# Substitutions in a minibinder against RNA polymerase subunit sigma-24

Target, RNA polymerase subunit sigma-24 from Actinomycetes: MRQDGERGGDVGQTDVGTSFEAFVGERGPALLRLAWLLCADADAAEDLVQEALVKVLPRWRRIVAGGAPEPYVRSVIRTTFIDGWRRRRLREVLVDDDVHFGDERAAVDPAGDAAVRLTVQAALMRLTARQRAVLVLRFYEDLTEAAAARELGCSVSTVKSQTRHAIARLRVLAPELADLFDHPQPEEVR

Starting binder, the initial reference: MSKKEKKREKMIKEYEEKREKLERLLEKVISAYRENGASEEEIEALEALFKLLFRILRYYYPEYLE

The two are predicted to dock like this:
Amino acid sequence: MRQDGERGGDVGQTDVGTSFEAFVGERGPALLRLAWLLCADADAAEDLVQEALVKVLPRWRRIVAGGAPEPYVRSVIRTTFIDGWRRRRLREVLVDDDVHFGDERAAVDPAGDAAVRLTVQAALMRLTARQRAVLVLRFYEDLTEAAAARELGCSVSTVKSQTRHAIARLRVLAPELADLFDHPQPEEVR
Amino acid sequence: MSKKEKKREKMIKEYEEKREKLERLLEKVISAYRENGASEEEIEALEALFKLLFRILRYYYPEYLE
Repeated sequence: MRQDGERGGDVGQTDVGTSFEAFVGERGPALLRLAWLLCADADAAEDLVQEALVKVLPRWRRIVAGGAPEPYVRSVIRTTFIDGWRRRRLREVLVDDDVHFGDERAAVDPAGDAAVRLTVQAALMRLTARQRAVLVLRFYEDLTEAAAARELGCSVSTVKSQTRHAIARLRVLAPELADLFDHPQPEEVR
Repeated sequence: MSKKEKKREKMIKEYEEKREKLERLLEKVISAYRENGASEEEIEALEALFKLLFRILRYYYPEYLE
């Protein structure tokens, strides 16, 4: 059985042009980049995308009919991370000594040359999951403070304070950035 | 009036200088990773990280600077 020629000549306007497999093949790398920023670990990021896609698959036709599949899938990635982070955070409060161990992969240079290691990437790994989530939602996904608050399950005031704390910690952890963010008097409305 | 305009121009210049520094840092990091055999996926991850950093930098400056 073969589908070719001008079958549904407007493929982008039919379900055929946005099949789940085609979407994953085309947009998977972008989804993985989002997940990598949230998890700060390549293996965890792959697991996160896979978990999100498992949730999306049963609803795929409905999502495509809604006209905005990638925004929806990215939302599922974000909420999946936040839900998992809350379960993991409960355990981390009880055992607070091993969070660095799993993330030292970012410090592993392909050539073993410290000069090519990016300390900002390593600093991202040493932020808490909450701090990474706030920065990613606000500055990578470009959500408003109100939208980020809804996804994180907190107040807008909490989003504002967590943003300041996350940026301040990033400055300490990544010396290359210290001069870039040394005037922390941001506009409150964005 | 003139003093307020000069202060605004100073802020714009400061933002642009810091943005340019961040752009140069990105170029240096990407170049180093490519010279050491980094995959396209690794390069794209670095670009995503820097997109985040550029947006944080912009957050520190009033919207009217653009």

Every structure and every effect on binding described here is a computational prediction, not a measurement.

## Step 1: L49→Y and R58→Y

On the binder's second helix, L49 sits against target L37, V120, Q121 and L124, while R58 has no lasting contact. Replacing both with tyrosine is computed to be strongly unfavorable. Y49 hydrogen-bonds to the target's V120 backbone but loses Q121, and Y58 stays unengaged. A hydroxyl may be costly in this largely nonpolar site, though R58→Y could contribute.

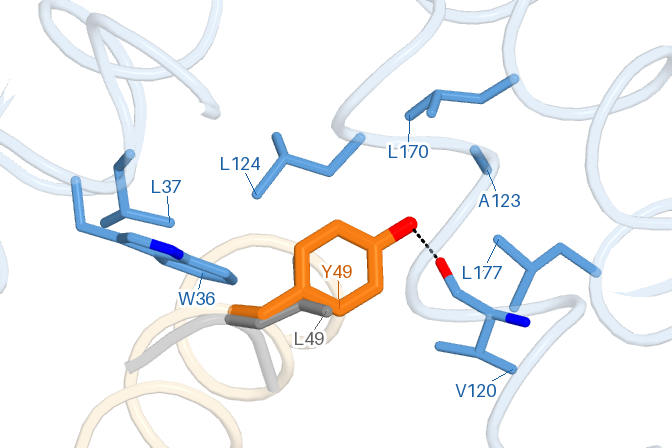
L49→Y near target L37, V120 and L124, with the old side chain gray, the new one orange and target residues blue. Only one of the repeated predictions is pictured each time, with dashes for its possible hydrogen bonds; the text counts only contacts that most of the models share.

## Step 2: K18→H and L53→Y

K18, on the first helix, touches target L180, hydrogen-bonds to the D179 backbone and forms a salt bridge with D182. Binder L53 contacts target V120 and L177. The variant ranks far lower. H18 only grazes L180, while Y53 reaches L170 and bonds to the V120 backbone. Lost polar contacts and a crowded tyrosine are both plausible causes.

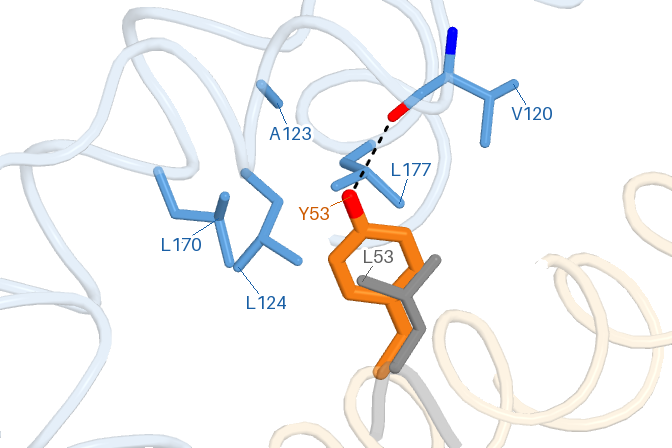
L53→Y among target V120, L170 and L177.

## Step 3: A48→Y and L49→Y

Binder A48 lies against target R33, L37 and Y140, beside L49 and its nonpolar site. Computed binding goes down sharply, and the complex cannot be modelled with confidence. Adjacent tyrosines probably need more room than this surface offers.

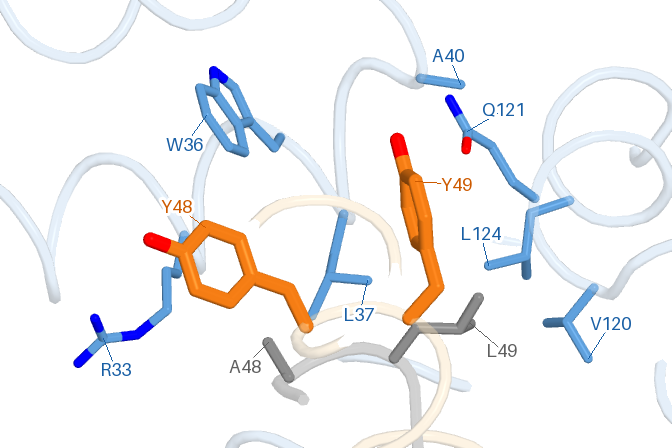
A48→Y and L49→Y near target R33, L37 and V120.

## Step 4: L22→V and I56→W

Binder L22 touches target L180, and I56 nestles among target L135, F139, I167 and F181. The pair makes a far poorer predicted binder. No reliable arrangement emerges, perhaps because tryptophan overfills a pocket suited to isoleucine.

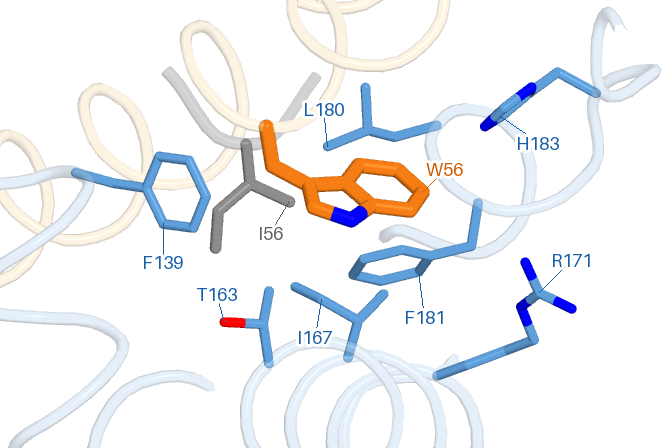
I56→W beside target F139, I167 and F181.

## Step 5: V29→Q and Y60→L

Binder V29 has no consistent partner, whereas Y60 meets target I167, F181, H183 and P184. The substitutions are predicted to strengthen binding, and both enter the reference. Q29 reaches target R117 and hydrogen-bonds to the V116 backbone; L60 rests on F181 and Q185. Glutamine's longer, polar side chain may extend the interface, but leucine's fit could matter as much.

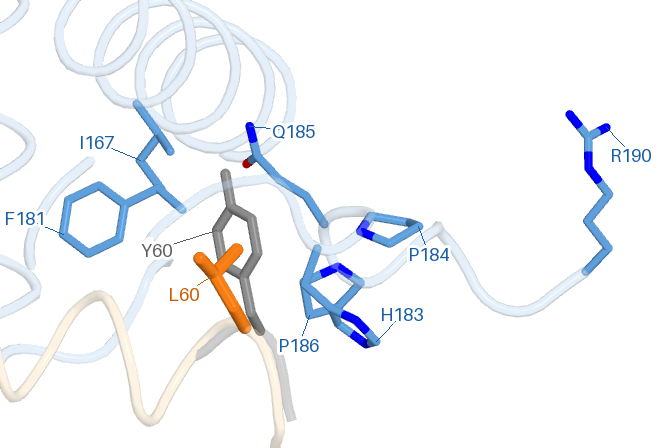
Y60→L near target F181, H183 and Q185.

## Step 6: I56→W and Y61→S

Binder I56 occupies its hydrophobic pocket, and Y61 touches target H183. This variant ranks much lower and yields no trustworthy complex. Tryptophan at 56 has now given that result with different partners, making its bulk the likely cause.

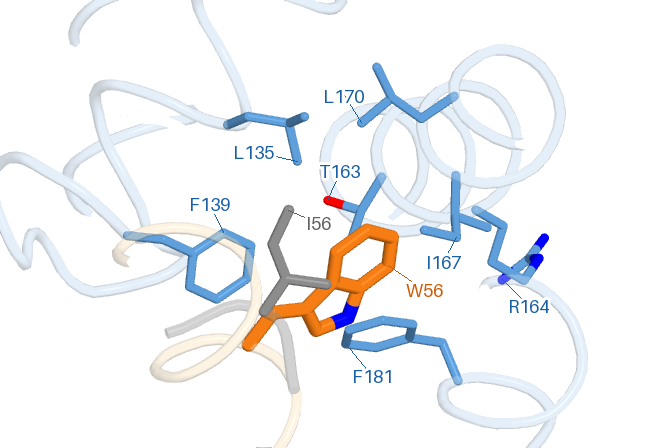
I56→W amid target L135, F139 and I167.

## Step 7: K51→M and L52→W

Binder K51 leans on target Y140, and L52 on L135 and F139. Computed binding falls steeply. M51 disengages while W52 spreads to target L124 and Y140. Elsewhere, binder Y33, A45 and A48 lose contacts with target Q121, W36 and R33, respectively, suggesting that the large ring shifts the binder out of place.

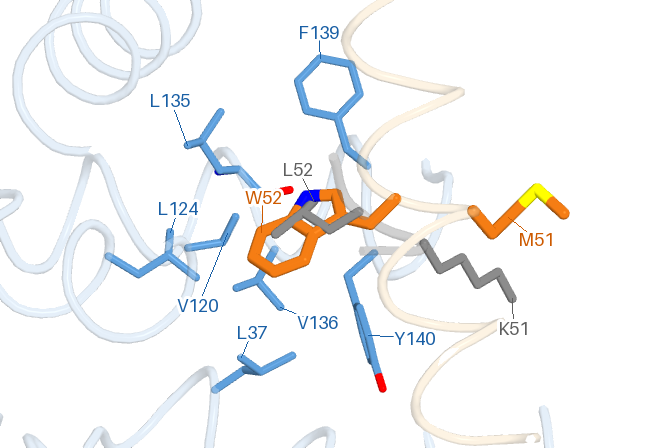
K51→M and L52→W near target L135, F139 and Y140.

## Step 8: K21→A and R55→K

Binder K21 forms a salt bridge with target D179 and touches L180; R55 lies on target F139 and pairs with D142. Predicted binding is essentially unchanged, so the reference stays. K55 preserves the charge and both partners, while A21 merely brushes L180. The D179 salt bridge therefore looks dispensable.

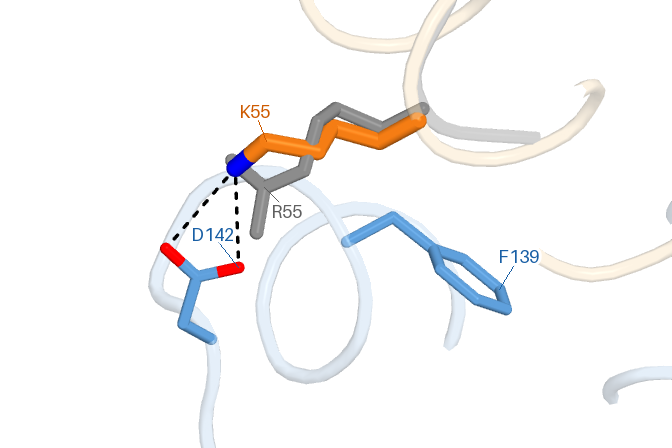
R55→K beside target F139 and D142.

## Step 9: K18→H and I56→L

Binder K18 engages target D179, L180 and D182, and I56 fills the pocket by F139. The combination is computed to be unfavorable. H18 keeps only L180, and L56 loses target L135. Histidine probably lacks lysine's reach and dependable charge, though leucine's different branching may also cost something.

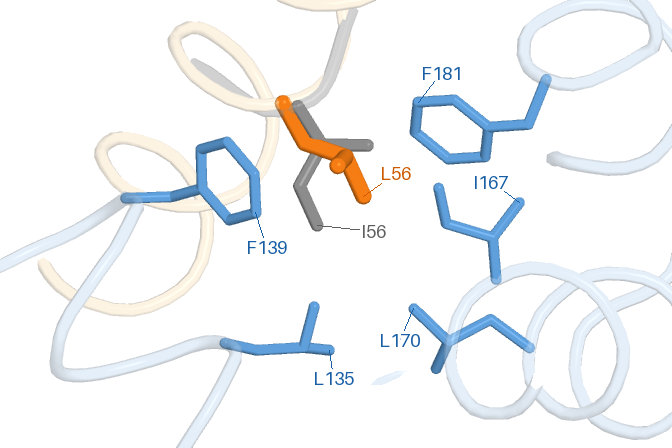
I56→L among target L135, F139, I167 and F181.

## Step 10: R55→Y and L60→T

Binder R55 contacts target F139 and D142, while L60 covers F181 and Q185. The result is a much poorer predicted binder. Y55 retains F139 alone, and T60 scarcely reaches target H183. Losing the positive charge, uncovering F181, or both could explain the drop.

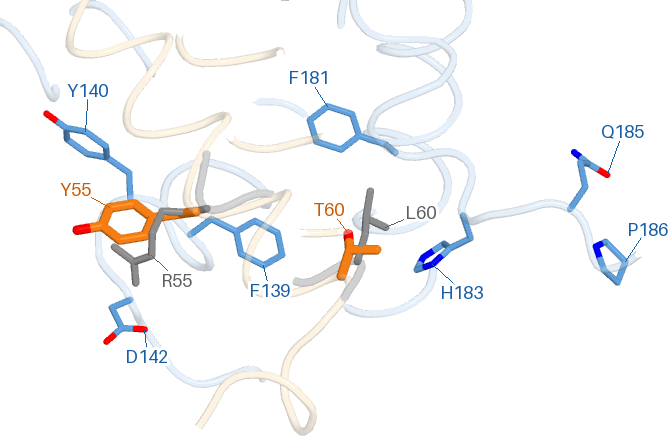
R55→Y and L60→T near target F139, D142 and F181.

## Step 11: E14→T and L57→I

Binder E14 sits near the like-charged target D182, and L57 touches target F181. These substitutions are predicted to weaken binding. T14 removes the apparent repulsion and I57 keeps F181, so their own contacts do not explain the result. Both residues are β-branched and may suit the helices less well.

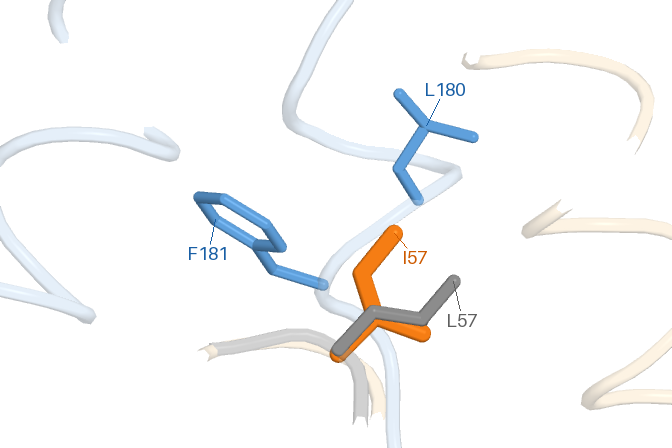
L57→I beside target L180 and F181.

## Step 12: L52→G and Y59→W

Binder L52 rests on target L135 and F139; Y59 spans target F139, T163, I167 and P186. The design ranks lower. G52 makes only glancing contact, and W59 loses P186. Glycine likely leaves a cavity and loosens the helix, although its effect cannot be separated from tryptophan's.

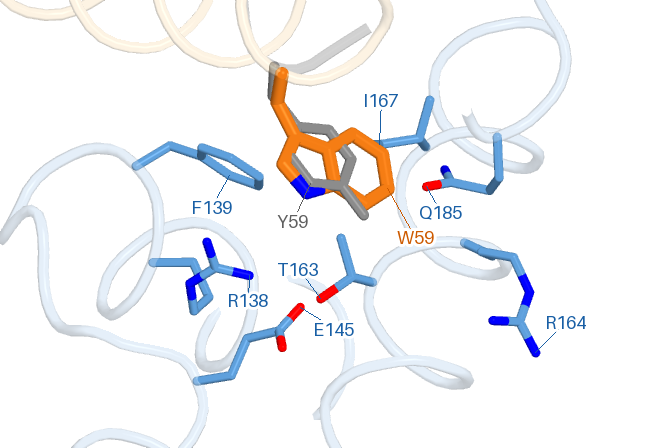
Y59→W near target F139, T163 and I167.

## Step 13: L49→F and P62→A

Binder L49 contacts target L37, V120, Q121 and L124, while P62 has no stable partner. Computed binding holds level, and the reference is retained. F49 keeps all but Q121, and A62 remains free. A ring evidently can fit at 49, which points to the hydroxyl or the accompanying substitutions in the tyrosine variants.

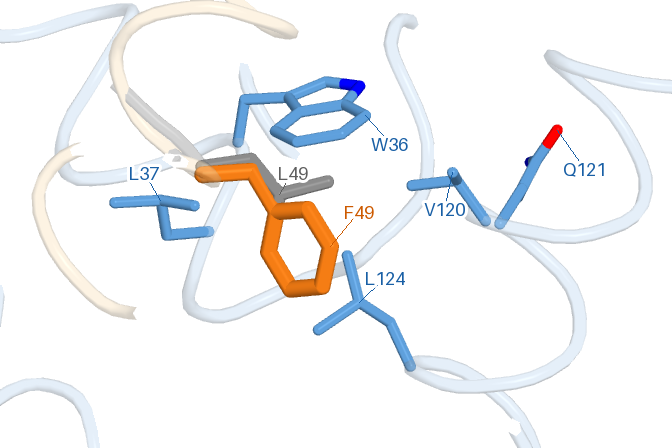
L49→F among target L37, V120 and L124.

## Step 14: Y33→W and L49→I

Binder Y33 touches target R117 and hydrogen-bonds to Q121, another partner of L49. The variant ranks about the same and is not adopted. W33 lies against Q121 without the hydrogen bond, and I49 trades target L37 and V120 for W36. This region seems to accept several hydrophobic shapes.

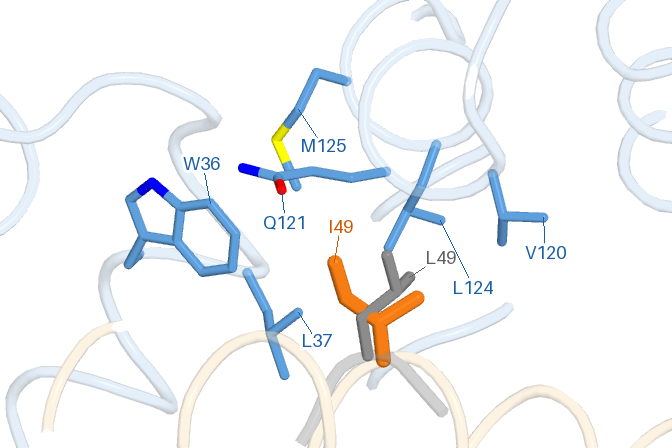
L49→I near target W36, Q121 and L124.

## Step 15: A45→N and P62→S

Binder A45 touches target W36, and P62, near the end of the second helix, has no lasting contact. The pair is computed to be favorable and joins the reference. N45 stays on W36, and S62 lightly touches target P186. Binder R55 swaps its D142 salt bridge for hydrogen bonds to the target's F139 and Y140 backbone, but that also occurs in lower-ranking variants. Asparagine may cover W36 better, or removing proline may relax the helix; the contacts do not settle it.

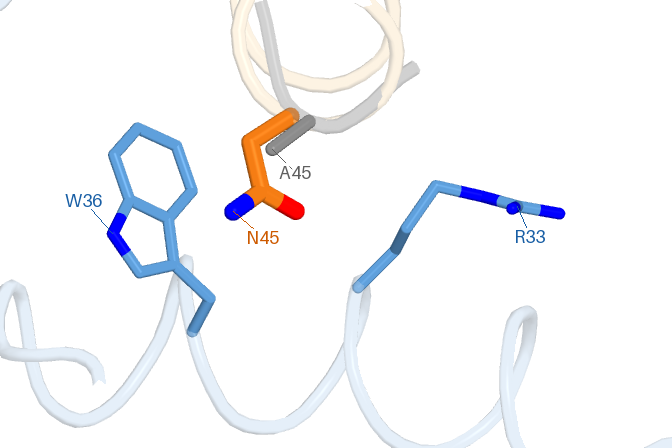
A45→N beside target R33 and W36.

## Step 16: Y59→F and L60→H

Binder Y59 contacts target F139, T163, I167 and P186, and L60 meets F181, H183 and Q185. Predicted binding shows no real change, so neither substitution is kept. F59 exchanges T163 and I167 for Q185, while H60 picks up I167, perhaps compensating.

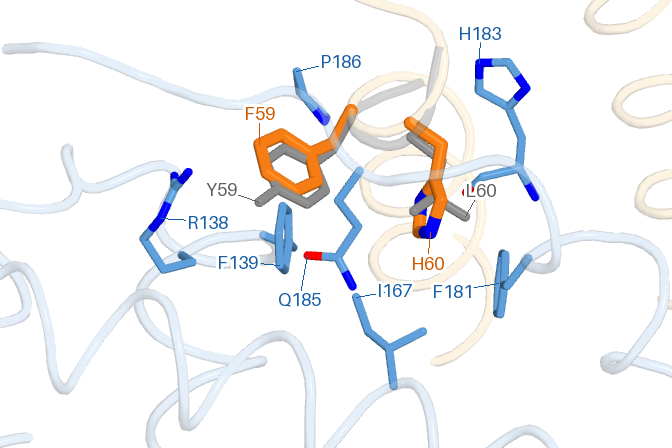
Y59→F and L60→H near target F139, I167 and F181.

## The final design

The best design carries V29→Q, A45→N, Y60→L and P62→S. It has a confidently modelled interface and is a far better predicted binder than the start.

Final binder: MSKKEKKREKMIKEYEEKREKLERLLEKQISAYRENGASEEEIENLEALFKLLFRILRYLYSEYLE

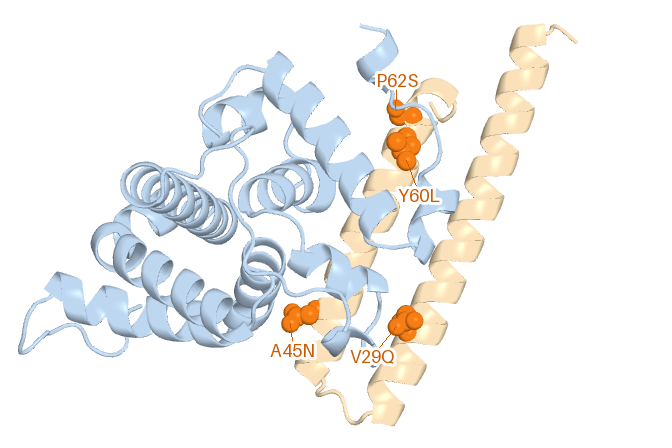
The final complex, with the target pale blue, the binder pale orange and the changed side chains as orange spheres.

## What this target wants

The predictions favor a second helix with medium-sized hydrophobic side chains at its core: binder L49 against target L37, V120 and L124; L52 against L135; L53 against L177; I56 among L135, F139, I167 and F181; and L57 against F181. Position 49 also tolerates phenylalanine or isoleucine.

Around that core, they favor a small residue at binder 48, arginine or lysine at 55 near target F139 and D142, tyrosine or phenylalanine at 59, and leucine or histidine at 60 over target F181. On the first helix, K18 appears worth keeping for its bond to the target's D179 backbone, whereas K21 seems replaceable. The predicted gains come in pairs, Q29 with L60 and N45 with S62, so neither partner can claim the credit alone.

The clearest thing to avoid is tryptophan at binder 56. Tyrosine at 48, 49, 53 or 55, tryptophan or glycine at 52, histidine at 18 and threonine at 60 also accompany weaker predicted binding, though always alongside another substitution.